# Reading a minibinder's interface with UPF0311 protein A2Y79_14900

The target, the bacterial UPF0311 protein A2Y79_14900: MFKYNLEHIFSYTVTVNPPERIGPVAEGIKANFYVTGGKVEGPKVNGKILPVGGDWLTIRTDGVAILDVRATIETNDSALIYTAYSGVMDLGNEGYQNVIQQKVPLVIPIQTAPRYYTAHPEYQWINRLQCVGVGKSDMSRLEISFDIYAIRSGGD

The starting binder, 65 residues long: VRRFDDSDGGGSEDEEELEELRQEVLKATFNFQLFSPDEEKWERLKERGREVLPPEQFERWFGHR

Co-folded model of the target and the binder:
């Protein structure tokens, strides 16, 4: 079994608009969540989330919602860091029917696999990482929050 | 369920009831935004949201589109 570590690099809370309903299509129910802002704090990255981008979410018939996210971080020292990622939100075996029956809870756990991209010399180390995010959505606040960890190979 | 329009909110019991009503409205609104075929239900929900939600929160949920 390969050894690894998870190194916390930052956390964030993003704010979004209420979802834009596209509705049911062949892949599932489509809904879009557009970013209005956010805050980034952590040992390696501090700044804000720019009011651009979003999550083009698909709720599958098996009850798994698939995230498709694009966003931009602006650090306190004015670096721009782009991110693009997928993730999963497990709504349970009845998740699709709960959407149709309007029974989705306001707070749902989320796991993601983000990558980050920047040309800024002080942050180019982030381009080399495969990350995971552990977090949740809280739609009573129109907020989505994550702890972001870099996966490091090896360990003692 | 009691509507809470009165500026005299009273004690913590009234605040707790109002917050429960707000959470019910927010959950219904979120679910409607995810999936709903019923425009009459939307209008009733918006009316209820206007009555129970703080103005800023109402605008965030219902002021778009």

The site on the target combines strand residues (including Arg21, Pro24, Ile29, Phe33 and Leu142), a helical stretch (Asn98 to Ile100) and loops (Pro18 and Pro19, Gln102 to Leu106, Met139 to Arg141). The binder meets it with helix 1, the loop that follows, and helix 3 with its tail.

Nothing here has been assayed: every structure and every effect on binding is a model's prediction. Each mutant is built on the running best and compared with it.

## Helix 1 and its surroundings

Change: Q33M with R60H. The predicted hold on the target is neither tighter nor looser. In helix 1, Met33 keeps the glutamine's contact with target Pro19 and also reaches Pro18. In helix 3, His60 still rests on target Leu142 but trades a hydrogen bond to the Arg141 backbone for one to Asn17. These may be even exchanges, and the starting binder remains the running best.

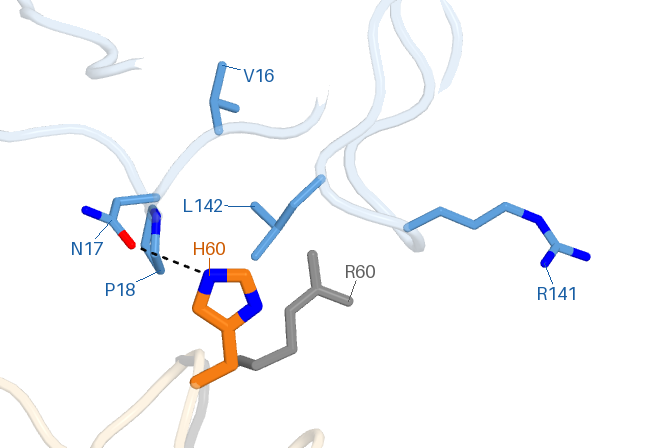
R60H near target Asn17, Arg141 and Leu142, with the old side chain gray, the new one orange and target residues blue. Each close-up shows one of several predicted models, with close polar atoms joined by dashes; the text follows the consensus of the predictions, so the two can differ.

Computationally, the binder carrying F32Y and F35I binds less well than the running best. Before the swaps, both in helix 1, Phe32 makes a backbone hydrogen bond to target Arg21, while Phe35 lies against Pro24, Ile29 and Ile100 and bonds through its backbone to Gln102. The mutant cannot be placed reliably on the target, so no new contacts explain the loss. Both swaps are set aside.

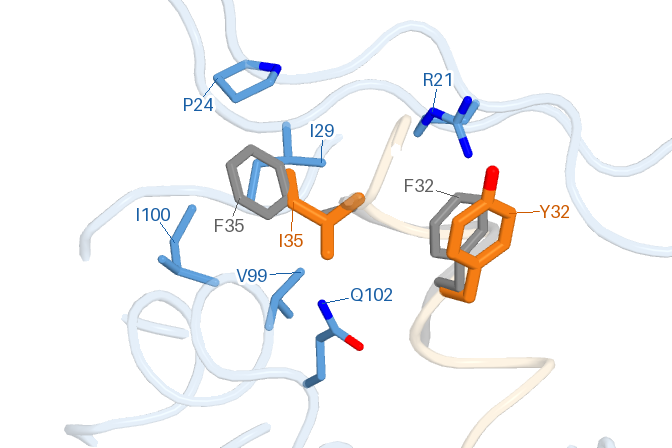
F35I and F32Y with target Arg21, Pro24, Ile29, Ile100 and Gln102.

The predicted affinity class for P37D is greatly improved. Pro37, in the loop after helix 1, has no lasting contact with the target. Asp37 only grazes target Arg21, and binder Phe35 loses its bond to Gln102, so the contacts hardly account for so large a gain. A negative charge near arginine may help, as may freeing the loop from proline's rigid ring. P37D enters the running best.

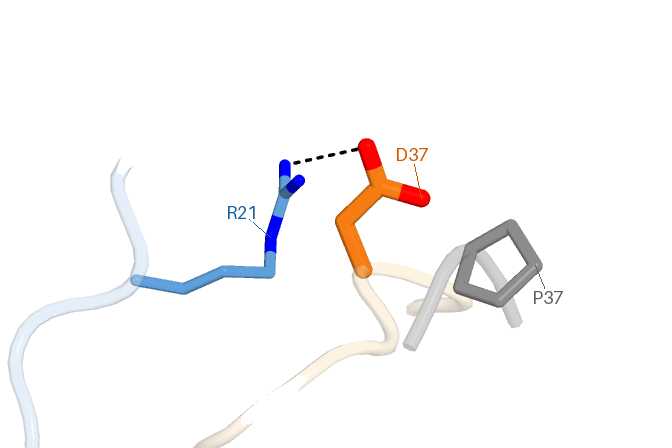
P37D beside target Arg21, with the old binder laid onto the new pose.

Next comes Q33A, predicted to do essentially nothing to binding. Alanine still touches target Pro19, and binder Arg60 picks up a hydrogen bond to the Leu142 backbone. The glutamine's amide therefore seems dispensable, but the swap brings no advantage and is not kept.

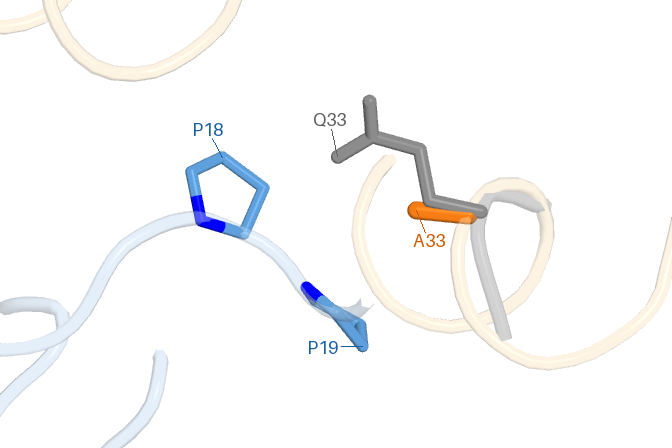
Q33A beside target Pro18 and Pro19.

The expected effect on affinity of L26F with D37T is strongly detrimental. In helix 1, Phe26 keeps leucine's contact with target Ser140 and extends to Leu106, while Thr37 settles against Arg21. Binder His64 gains a hydrogen bond to Asn17, but binder Gln57 loses its bond to the Ser140 backbone. The ring may crowd that loop, or branched threonine may suit the binder's own loop poorly. The two cannot be separated, and neither is kept.

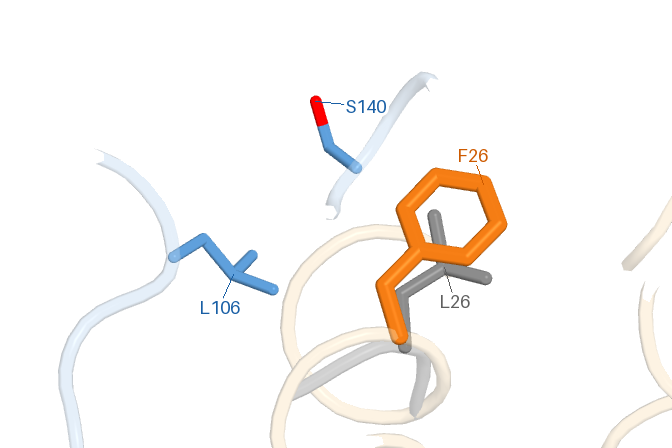
L26F beside target Leu106 and Ser140.

## The aromatic contacts

The computed binding call for S36Y with W61S is a loss. Loop residue Ser36 only brushes target Arg21 and Gln102, whereas Tyr36 leans on Arg21. In helix 3, Trp61 covers target Pro18 and Leu142, but Ser61 scarcely reaches Pro18. Several contacts appear elsewhere, including binder Phe35's bond to Gln102. Removing tryptophan's broad nonpolar face is a plausible cause of the loss, though tyrosine may contribute. The running best stands.

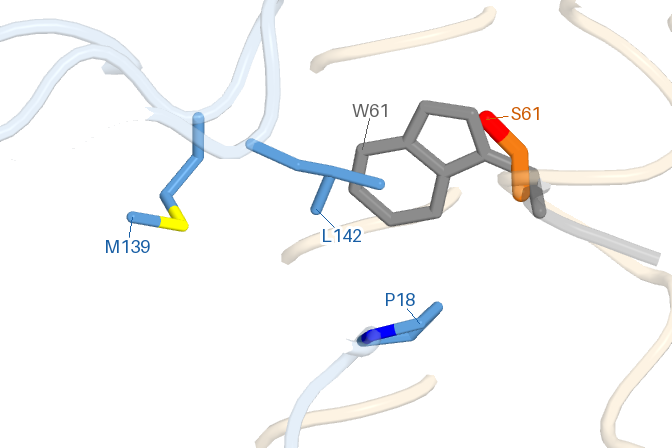
W61S with target Pro18, Met139 and Leu142.

Change: F30M with W61L. The modelled hold on the target is much looser. Phe30 in helix 1 fills a hydrophobic patch formed by target Pro19, Phe33, Val104, Leu106 and Met139, and Trp61 adds its contacts with Pro18 and Leu142. With both rings gone, no dependable pose emerges. Methionine and leucine are also hydrophobic, which suggests that size and shape matter at one or both positions. The mutant is dropped.

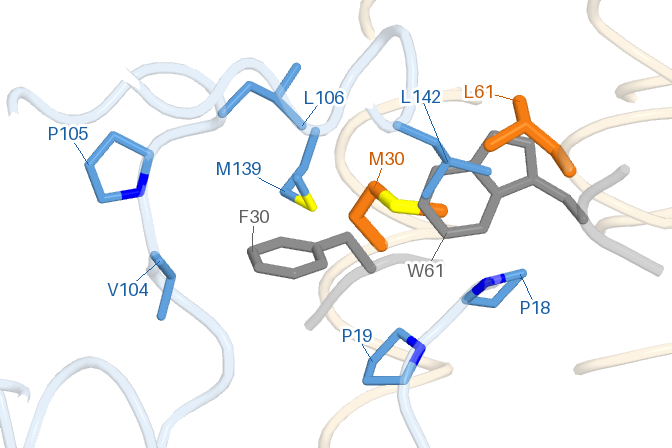
F30M and W61L among target Pro18, Pro19, Val104, Leu106, Met139 and Leu142.

## Around target Gln102 and Val104

Computationally, the binder carrying F32Y and K41E compares favorably with the running best. Tyr32 skims target Gln102, just as Phe32 does by this stage. In helix 2, Lys41 has no stable target contact, whereas Glu41 hydrogen-bonds to Gln102. A carboxylate is a good partner for a glutamine amide, so this bond may explain the gain, but K41E is never tested alone. Both swaps join the running best.

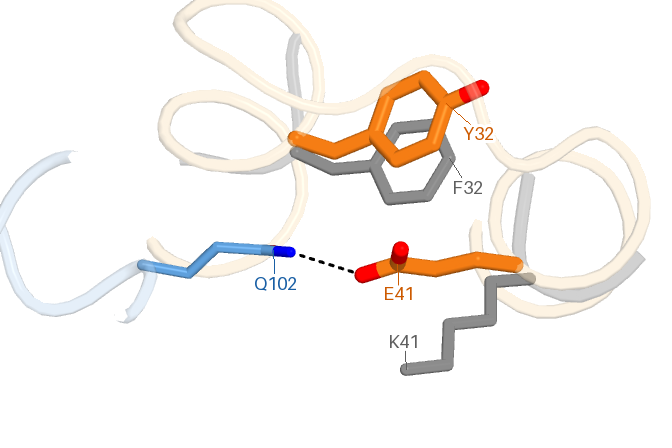
K41E and F32Y near target Gln102.

For N31D with L34M, the predicted affinity class is severely compromised. In helix 1, Asn31 nestles against target residues 102 to 104 and hydrogen-bonds to the backbone of Lys103 and Val104. Leu34 contacts target Pro19, Ile59, Val99 and Val104. The mutant has no trustworthy pose. Asparagine can both donate and accept hydrogen bonds, while aspartate normally only accepts, so the backbone pairing may fail. Flexible methionine could also fit less well than leucine. Neither is retained.

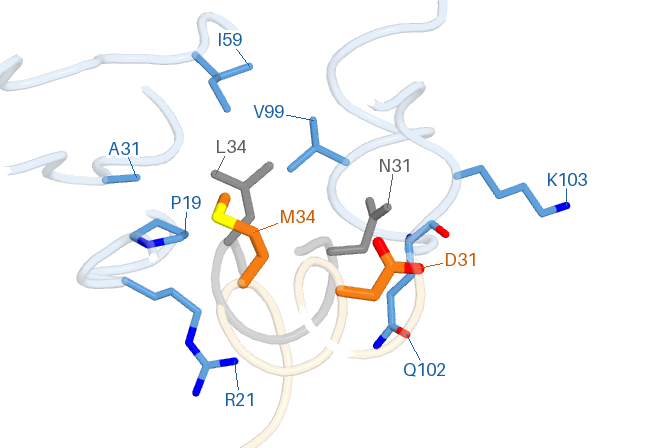
L34M and N31D with target Pro19, Ile59, Val99, Gln102 and Lys103.

Now take L34N, predicted to reduce binding sharply. Asn34 abandons leucine's hydrophobic cluster and only glances off target Pro19, Glu20 and Arg21. Its neighbors shift too: binder Gln33 leaves Pro19, and binder Phe35 loses Ile29 and Val99. New hydrogen bonds to the target backbone at Arg21 and Val99 do not compensate. Since the two side chains are similar in size, this single swap points to a need for nonpolar character. Leu34 stays.

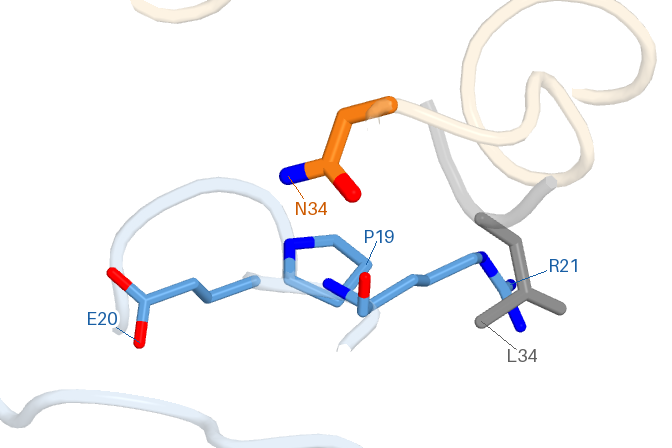
L34N near target Pro19, Glu20 and Arg21, with the old binder laid onto the new pose.

For K27R, no real effect on affinity is expected. Both side chains reach from helix 1 to target Leu106, probably using their long hydrocarbon stems, so the form of the charged tip seems to matter little. Lys27 is retained.

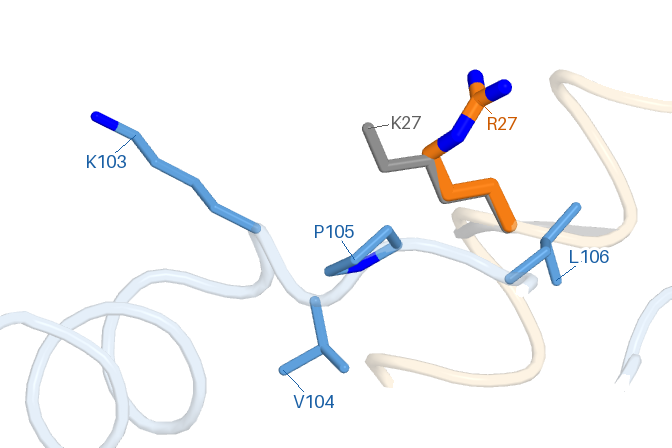
K27R beside target Lys103, Val104, Pro105 and Leu106.

## The end of helix 1 and the edge of helix 3

The computed binding call for F35I is a gain. Ile35 keeps phenylalanine's contacts with target Pro24, Ile29, Val99 and Ile100 and adds Gln102, although a backbone hydrogen bond to Arg21 disappears. The compact, branched side chain may fit this nonpolar patch more snugly. F35I is carried forward. The same Tyr32 and Ile35 pair scores a predicted loss in the starting binder, without Asp37 and Glu41, so its value appears to depend on the surrounding sequence.

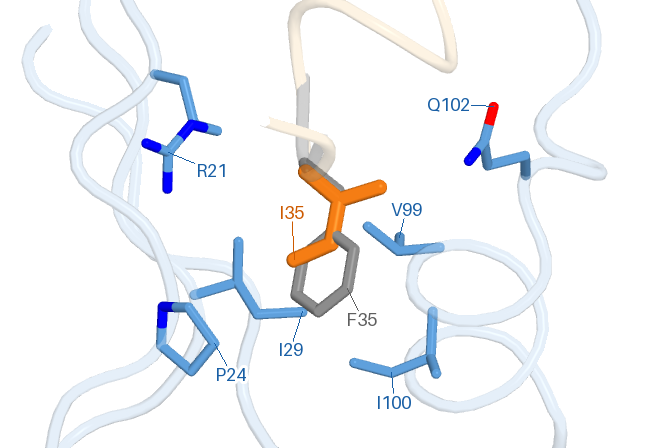
F35I among target Arg21, Pro24, Ile29, Val99, Ile100 and Gln102.

Change: Q57Y with R60D, both in helix 3. The predicted hold on the target is looser. Gln57 and Arg60 hydrogen-bond to the backbone of target Ser140 and Arg141, respectively, and Arg60 also lies on Leu142. Both bonds vanish: Tyr57 only brushes Ser140 and Arg141, and Asp60 hardly reaches Pro18 and Leu142. Loosening this edge may explain the result, though neither swap can be singled out. Both are discarded.

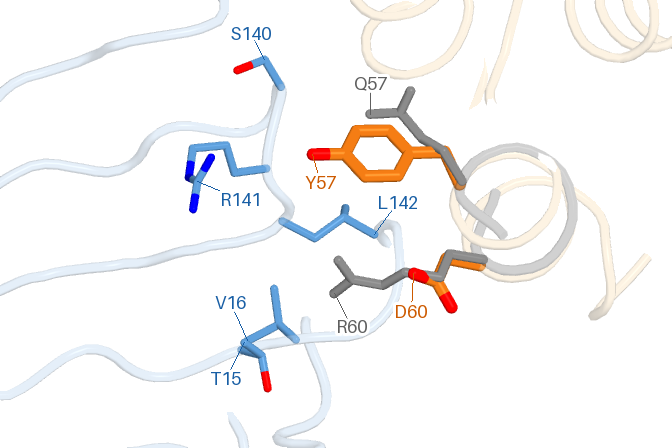
R60D and Q57Y near target Ser140, Arg141 and Leu142.

Computationally, the binder carrying K27T and I35Y compares unfavorably with the running best. Thr27 still touches target Leu106. Tyr35 returns to the phenylalanine pattern, keeping the nonpolar contacts and regaining the Arg21 backbone bond but losing Gln102. That fits a preference for isoleucine over a ring in this setting, although threonine, a weaker helix former than lysine, may share responsibility. The running best is unchanged.

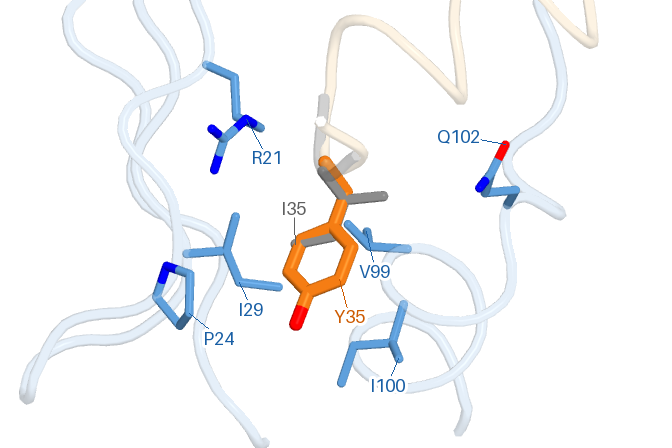
I35Y with target Arg21, Pro24, Ile29, Val99, Ile100 and Gln102.

The predicted affinity class for R60A is essentially unaltered. Alanine gives up the bond to target Arg141 and makes only faint contact with Pro18 and Leu142, so arginine's contacts appear expendable. The earlier loss with Q57Y and R60D thus more likely comes from Tyr57 or from the added negative charge. Arg60 stays in the running best.

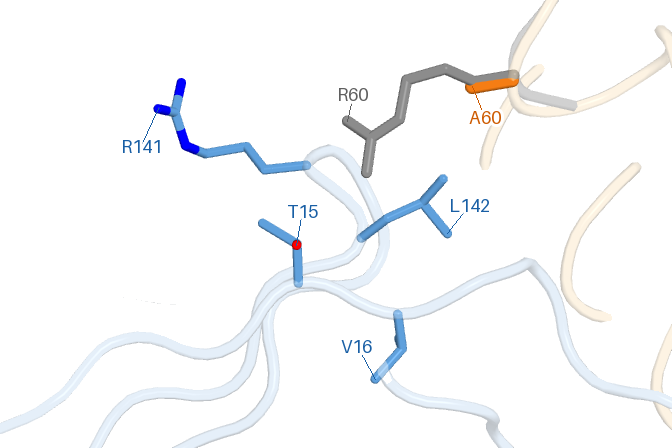
R60A near target Val16, Arg141 and Leu142.

## The loop and the middle of helix 1

Consider D37N, predicted to leave binding about where it is. In the running best, Asp37 now forms a salt bridge with target Arg21. Asn37 keeps the contact without the charge pairing. The large predicted gain from P37D may therefore owe more to removing proline, or to a small polar side chain suited to the loop, than to charge. Asp37 is retained.

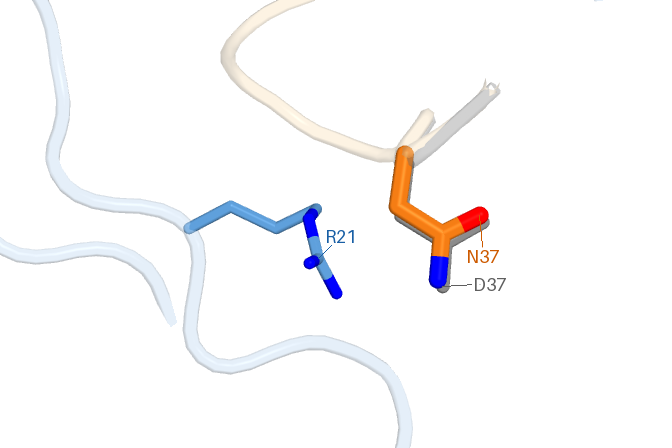
D37N beside target Arg21.

The expected effect on affinity of N31L with Q33E is strongly detrimental. Leucine's side chain cannot reproduce Asn31's hydrogen bonds to the target backbone at Lys103 and Val104, and glutamate puts a charge where Gln33 meets target Pro19. No reliable pose is found. Position 33 tolerates other swaps, so suspicion falls on the loss of Asn31, though the new charge is not cleared. The mutant is not kept.

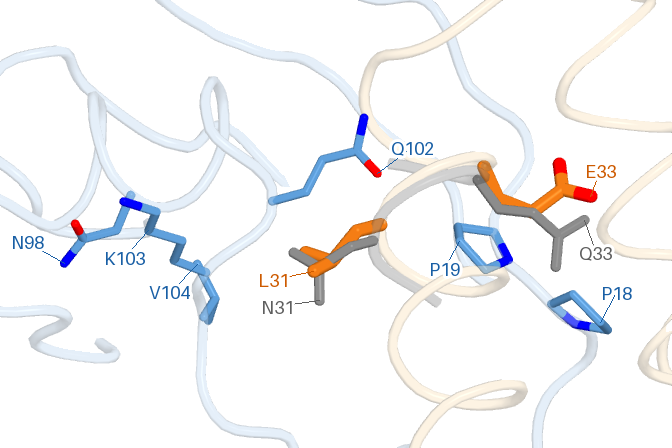
N31L and Q33E with target Pro19, Gln102, Lys103 and Val104.

## What this target wants

The best design overall carries F32Y, F35I, P37D and K41E: VRRFDDSDGGGSEDEEELEELRQEVLKATFNYQLISDDEEEWERLKERGREVLPPEQFERWFGHR

It is predicted to bind far better than the starting binder, with a confidently modelled interface.

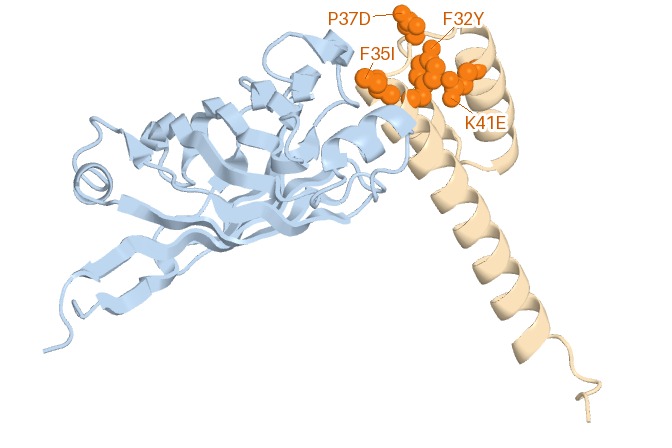
The final complex, with the target pale blue, the binder pale orange and the side chains that differ from the start shown as orange spheres.

The predictions favor a hydrophobic core on binder helix 1: aromatic Phe30 against target Pro19, Phe33, Val104, Leu106 and Met139; nonpolar Leu34 against Pro19, Val99 and Val104; and compact Ile35 against Pro24, Ile29, Val99 and Ile100. They also favor binder Asn31 and Gln57 for pairing with the target backbone, and Trp61 over target Pro18 and Leu142. Support for Phe30, Asn31, Gln57 and Trp61 comes only from contacts and double swaps.

At binder position 37, they favor aspartate or asparagine facing target Arg21. Tyr32 and Glu41 are favored as a pair, though neither holds a steady target contact in the final model. There is more freedom at binder positions 27 (lysine or arginine), 33 and 60 (both accept alanine).

The clearest thing to avoid is a polar residue at binder position 34, followed by proline at 37. The predictions also argue, less directly, against shrinking the rings at 30 and 61, replacing Asn31, or combining Phe26 with Thr37.